Fitting a minibinder to the strand edge of a Roadblock/LAMTOR2 domain

An exposed β-strand offers backbone groups that a partner can hydrogen-bond only by displacing water. The site on this Roadblock/LAMTOR2 domain-containing protein, from an unclassified Candidatus Micrarchaeota, puts such a strand beside a helix, mixing greasy, polar and charged side chains. The structures and effects described here come from prediction and may not reflect real binding.

Target: MDSIRVALKEALIALEKGAREIKSCAIIRRDGIMLESTLPLSMGTGPLTKLDLKRGTATVARLGALLANTSDVVSGELGRGNLQQLVVDTPEGKMVLLGAGPEVILLCHVKELTPIVMLNISGACAKIKKILA

Starting 70-residue binder: DDVEVFKVGDLEVVIQLKTEKDPKGKDQFPLVLTIIKGGEVIRFRFYFDEPFDPDDQKKAKKVFEKLLKN

The two are predicted to dock like this:
Amino acid sequence: MDSIRVALKEALIALEKGAREIKSCAIIRRDGIMLESTLPLSMGTGPLTKLDLKRGTATVARLGALLANTSDVVSGELGRGNLQQLVVDTPEGKMVLLGAGPEVILLCHVKELTPIVMLNISGACAKIKKILA
Amino acid sequence: DDVEVFKVGDLEVVIQLKTEKDPKGKDQFPLVLTIIKGGEVIRFRFYFDEPFDPDDQKKAKKVFEKLLKN
């Protein structure tokens, strides 16, 4: 494991230690490649899997990239600025997706989304940006 | 008036453009997409860094109609 991957993994571990509400987290490239994760992420089969059914079973990384790319399409059509965050409420819990650099996304599966949890996630995004800079 | 309700196949879709306050009192502008299928509800909150304008609801409907039909 190279030093960048070690630093990314340490950032995710620190994030989970700082907020017990976080069940798992992953660092994902917008092209759908997972750079690092703490635990297997699962996402419920929701209406967005319908968007991805032609390609077979979606991975967490590919679904995260799809959601980020969908957000960009919506932003472009609405003439809006960049996506700040995406929150998905599912029967299995909440998924939080934030940009952690120009080509990288931080994806978190959380029990409950509180201001303290969001602060920890934002801090991890800043740390990831520095590691990948 | 900031709500669009429509169907795509067996999905009931609700789009809401909202103004909300974060815990610090700063305005946030989520597009809230609610998808209902067979009693299951999944909600997406897309937070953008600029406020919506009056025509954005119809544009959002068009975008999500295309996305959900695929």

The binder's fifth strand pairs with target residues 84 to 89, and the loop and helix that follow lie against target V74, L78 and R80. Mutations are always in the binder, and each variant is built on and compared with the best design so far.

The F44L variant shows essentially unchanged predicted binding. On the pairing strand, F44 packs against target L48, L86 and V88. Leucine loses L48 but keeps the other two, so a smaller hydrophobic side chain seems sufficient. F44 stays.

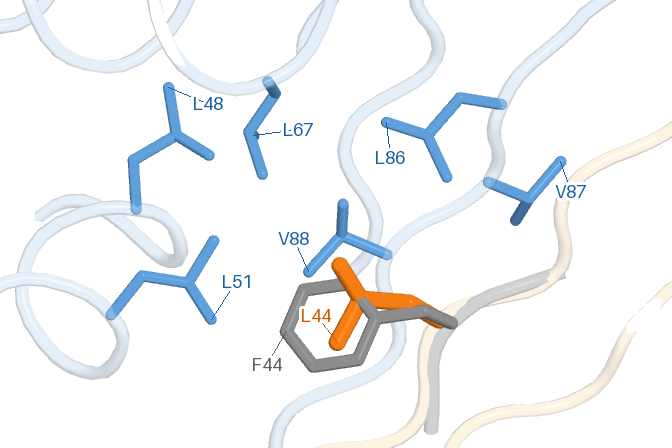
F44L near target L48, L86 and V88, with the old side chain gray, the new one orange and target residues blue. Dashes in these pictures mark polar contacts in a single prediction; the discussion ignores those that don't recur across predictions.

Swapped into the best design so far, F44N severely impairs predicted binding. The binder no longer has a reliable modelled placement. Asparagine is close to leucine in size, so the likely problem is a polar amide among hydrocarbons.

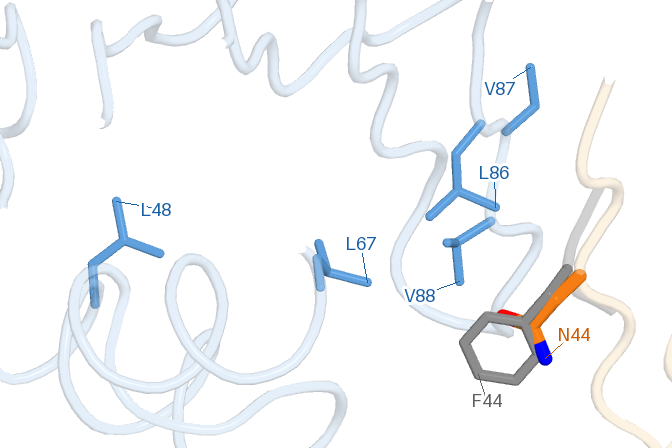
F44N near target L48, L86 and V88.

For V41T, the predicted outcome is no real change in affinity. Either side chain at this strand position only grazes target D89 and P91, and both are β-branched. V41 stays.

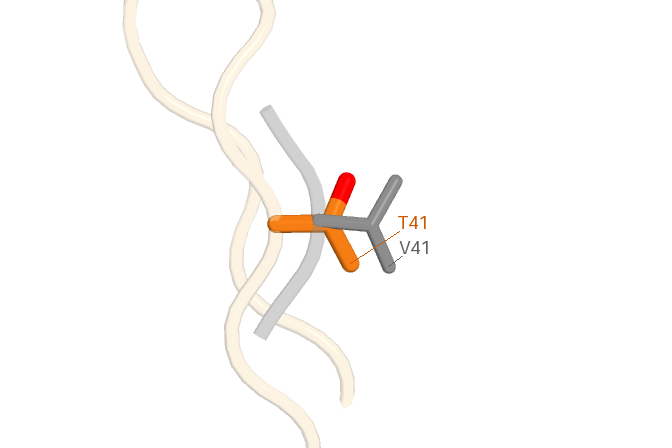
V41T, with no target residue close enough to draw.

The F46D/E50K/P51Q/N70L variant shows greatly reduced predicted binding. No dependable complex emerges. F46 had rested on target S71, L83 and L86, where burying a carboxylate would be costly. That makes F46D the main suspect, although E50K also puts a positive charge beside target R80.

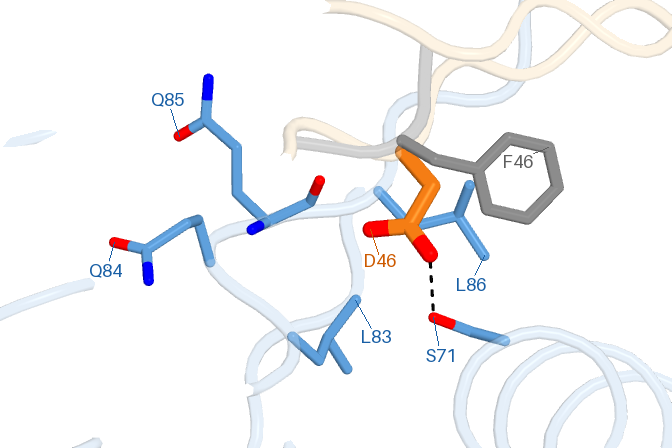
F46D near target S71, L83 and L86.

Introducing D49E/F52R/D56T/L68V impairs predicted binding. In the binder's loop, E49 loses one hydrogen bond to target N82, and R52 gives up phenylalanine's contact with target L78. On the helix, T56 reaches L78 but cannot keep aspartate's salt bridge to target R80. Trading an acid for a base around that arginine may outweigh the bonds gained elsewhere.

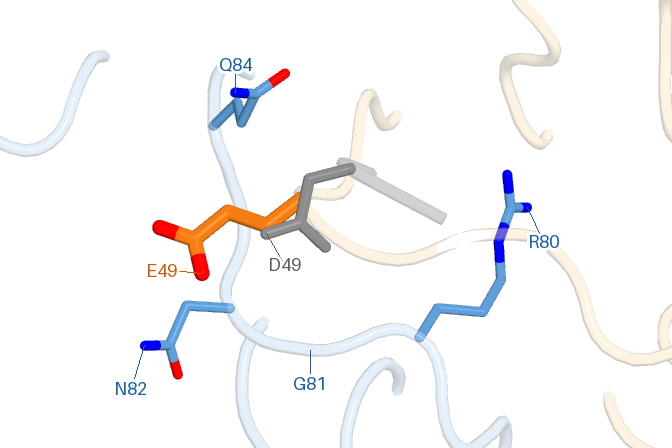
D49E near target R80, N82 and Q84.

For F46H/F48T/K59E/L67Q, the predicted outcome is a loss of affinity. H46 keeps the old contacts and adds a hydrogen bond to target S71. But where F48 covered target V74, S75, R80 and L83, threonine reaches only R80. E59 still touches target L78, and Q67 settles against target T70. The missing ring at 48 is a plausible cause, though not an isolated one.

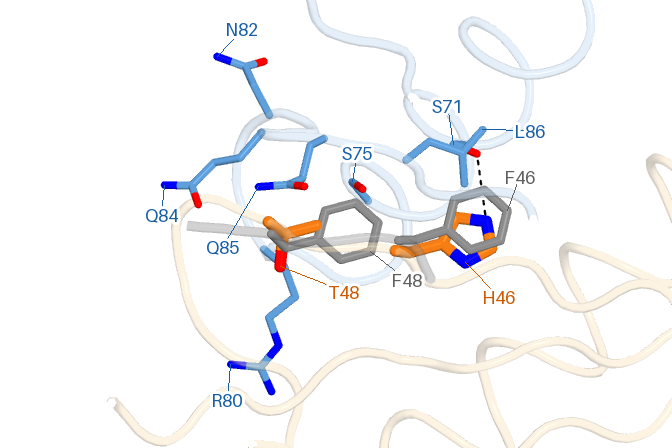
F48T and F46H near target S71, S75, R80 and L86.

The L68R variant shows reduced predicted binding. This helix leucine only brushes target K50 and L51, and arginine makes no lasting contact. Binder F64 leaves target V74 while binder K66 gains a salt bridge to target E77, suggesting that the helix shifts.

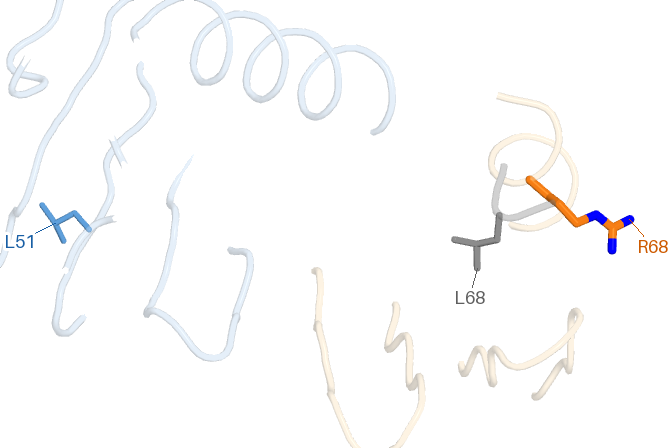
L68R near target L51.

Placed in the best design so far, R45I boosts predicted binding. Both residues hydrogen-bond to target V87 through the backbone, but isoleucine also packs against its side chain. A β-branched hydrophobe suits a strand and may help shield those bonds from water. R45I is carried forward.

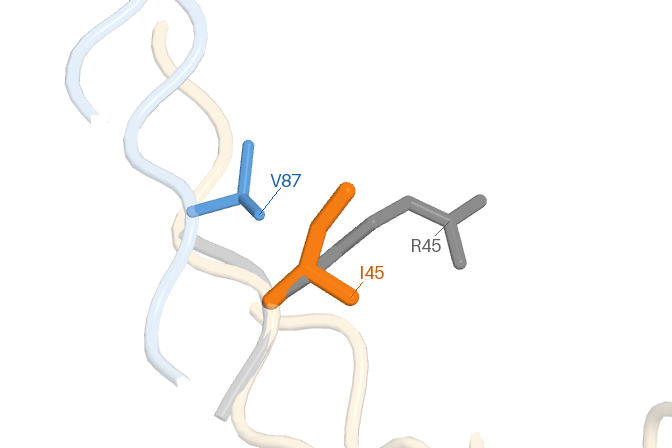
R45I beside target V87.

For V63K, the predicted outcome is a loss of affinity. Valine on the binder's helix contacts target V74 and E77. Lysine moves from V74 to target V73 and forms no salt bridge with E77, apparently giving up a snug fit for little return.

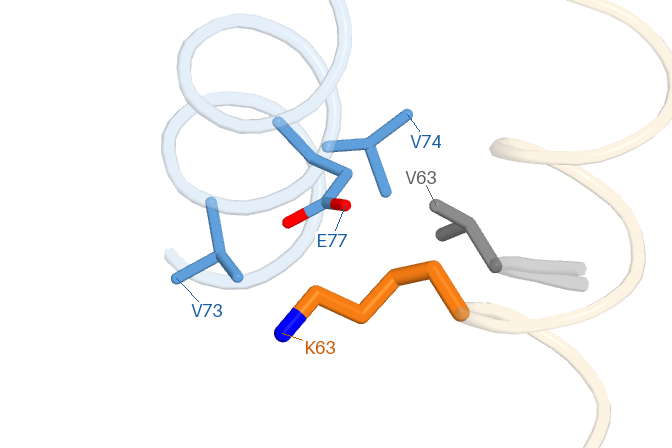
V63K near target V73, V74 and E77.

The E40R/F48Y/D49N/D53E variant shows improved predicted binding. At the start of the pairing strand, E40's salt bridge to target K50 gives way to an arginine that lies on target P91 and pairs with target E92. Y48 keeps a ring against target S75 and R80 and adds a hydrogen bond to S75. N49 still contacts target Q84, and E53 remains marginal. The new polar bonds could explain the gain, but their shares are unknown. All four mutations are kept.

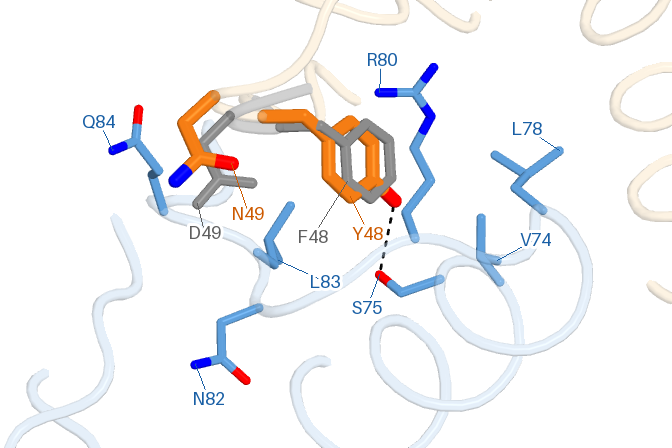
F48Y and D49N near target S75, R80 and Q84.

Added to this design, P51M impairs predicted binding. The backbone at this loop position still bonds to target R80, but binder E50 loses its bond to R80 and Y48 its bond to target S75. Proline's rigidity may hold both neighbors in place.

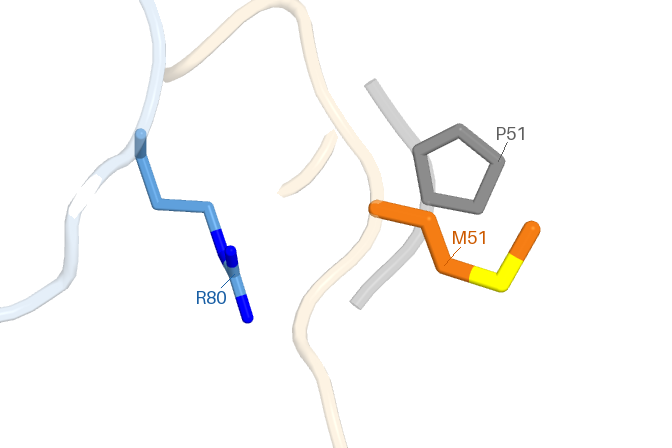
P51M near target R80.

For R40E/I45E/Y47F/N49S, the predicted outcome is a loss of affinity. E40 abandons target P91 and E92, while E45 stops packing on target V87 and brings its negative charge close to target D89. F47 preserves tyrosine's contacts, and S49 gains bonds to target N82. The two glutamates look most responsible, though Y48 also loses its bond to target S75.

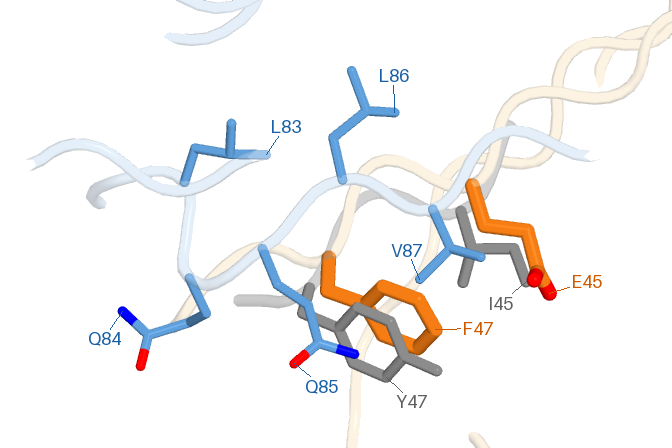
Y47F and I45E near target Q85 and V87.

The R43H/F44L/P51V/F52G variant shows reduced predicted binding. H43 keeps the backbone bond to target D89, and L44, tolerated earlier, still meets target V88. In the loop, V51 loses its bond to target R80 and G52 removes the ring that lay against it. Y48 trades target S75 for S71 as its hydrogen-bond partner. A loosened loop is the likeliest explanation.

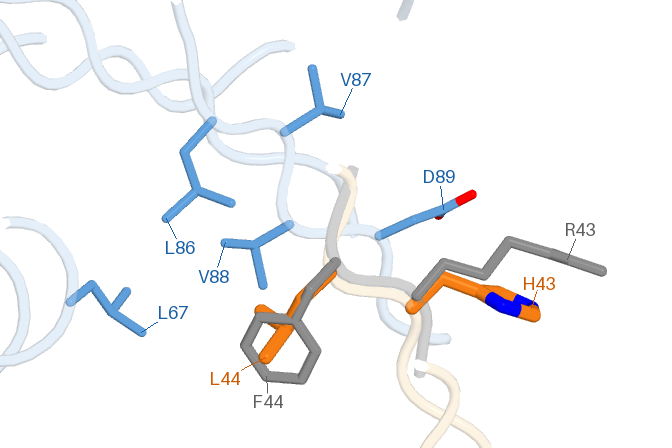
F44L and R43H near target L86, V88 and D89.

Swapped into the best design so far, D56P sharply impairs predicted binding. The salt bridge to target R80 disappears, as does the bond from Y48 to target S75, despite new contacts with target L78. Proline lacks a backbone NH and may also disturb the helix, so charge need not be the whole cause.

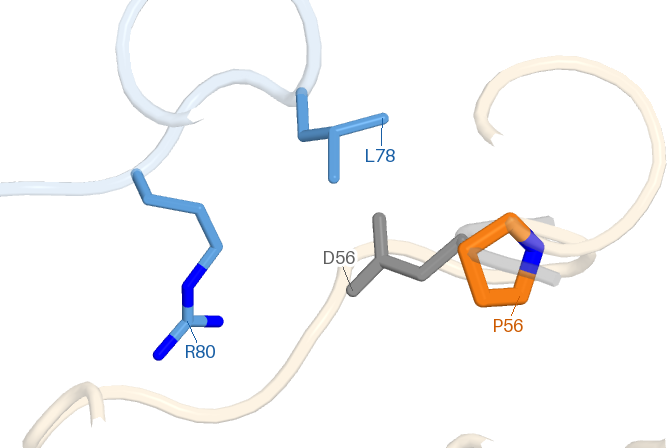
D56P near target L78 and R80.

For P23M, the predicted outcome is about the same affinity. In a separate binder loop, proline touches target P115, and methionine also reaches target L119. The contacts do not explain why this brings no gain. P23 stays.

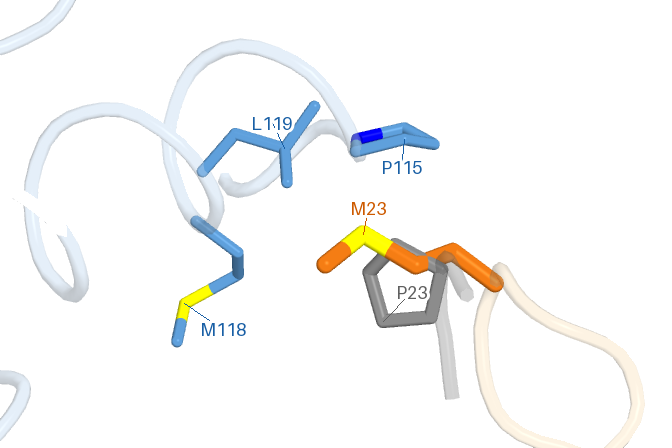
P23M near target P115, M118 and L119.

The E50T variant shows essentially unchanged predicted binding. Threonine retains the loop's backbone bond to target R80 and adds a side-chain bond, perhaps offsetting the lost charge. E50 stays.

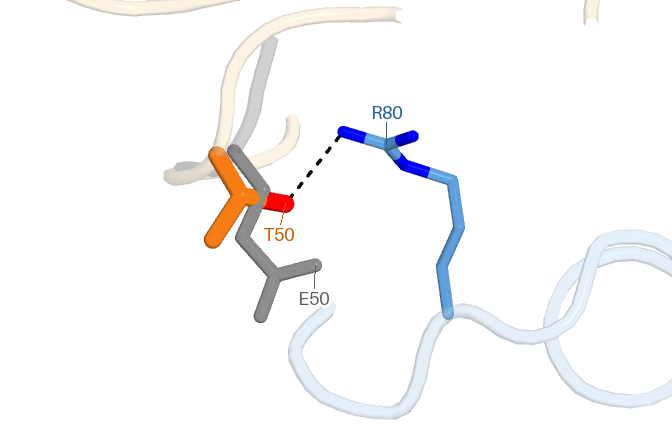
E50T beside target R80.

Placed in the best design so far, K24L boosts predicted binding. Lysine in this loop hardly reaches target L119, whereas leucine packs against it, a natural match for a hydrophobic helix surface. The main interface adjusts too: binder F46 and Y48 leave target L83 for V74 and L78, and N49 gains a hydrogen bond to target Q84 as Y47 loses one. The benefit may therefore not be purely local. K24L is kept.

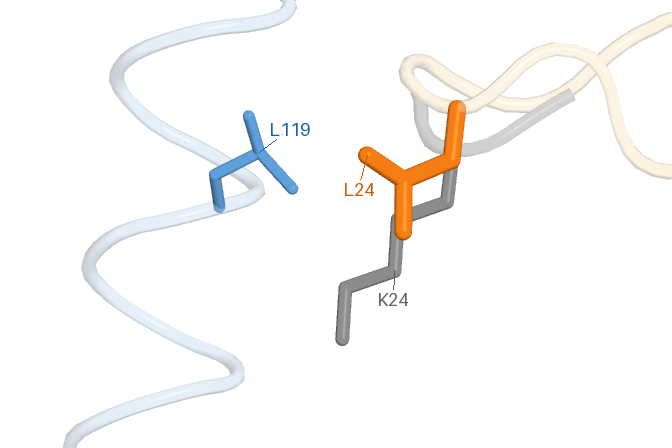
K24L beside target L119.

The best design overall carries K24L/E40R/R45I/F48Y/D49N/D53E. It has a confidently modelled interface and is predicted to bind far better than the starting design.

Final binder: DDVEVFKVGDLEVVIQLKTEKDPLGKDQFPLVLTIIKGGRVIRFIFYYNEPFEPDDQKKAKKVFEKLLKN

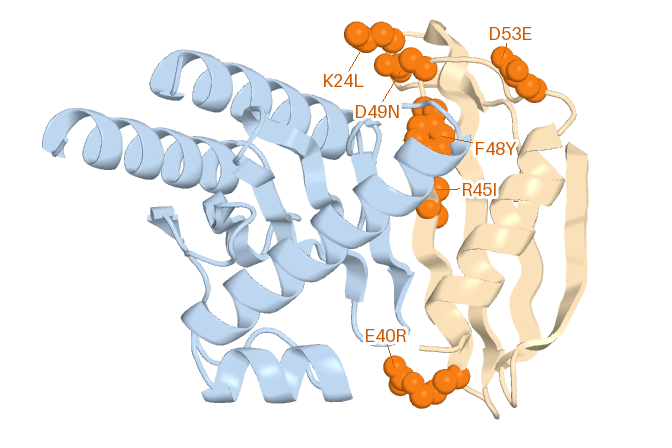
The final complex, with the target pale blue, the binder pale orange and side chains that differ from the start as orange spheres.

For this target, the predictions favor a binder strand paired with target Q85, V87 and D89 and carrying hydrophobic side chains: phenylalanine or leucine at 44 against target V88, isoleucine at 45 against V87, and probably phenylalanine at 46 against L86. Leucine at binder position 24 covers target L119, and valine at 63 suits the target helix. Arginine at 40 for target E92 and tyrosine at 48 for target S75 look useful, although they succeed only as part of a group. Around target R80, the predictions favor keeping binder P51, F52 and D56, while binder positions 23, 41 and 50 tolerate the changes tried.

They disfavor asparagine at 44, lysine at 63, arginine at 68, methionine at 51 and proline at 56. Combined variants also argue against acids at 45 and 46 and against small side chains at 48 and 52.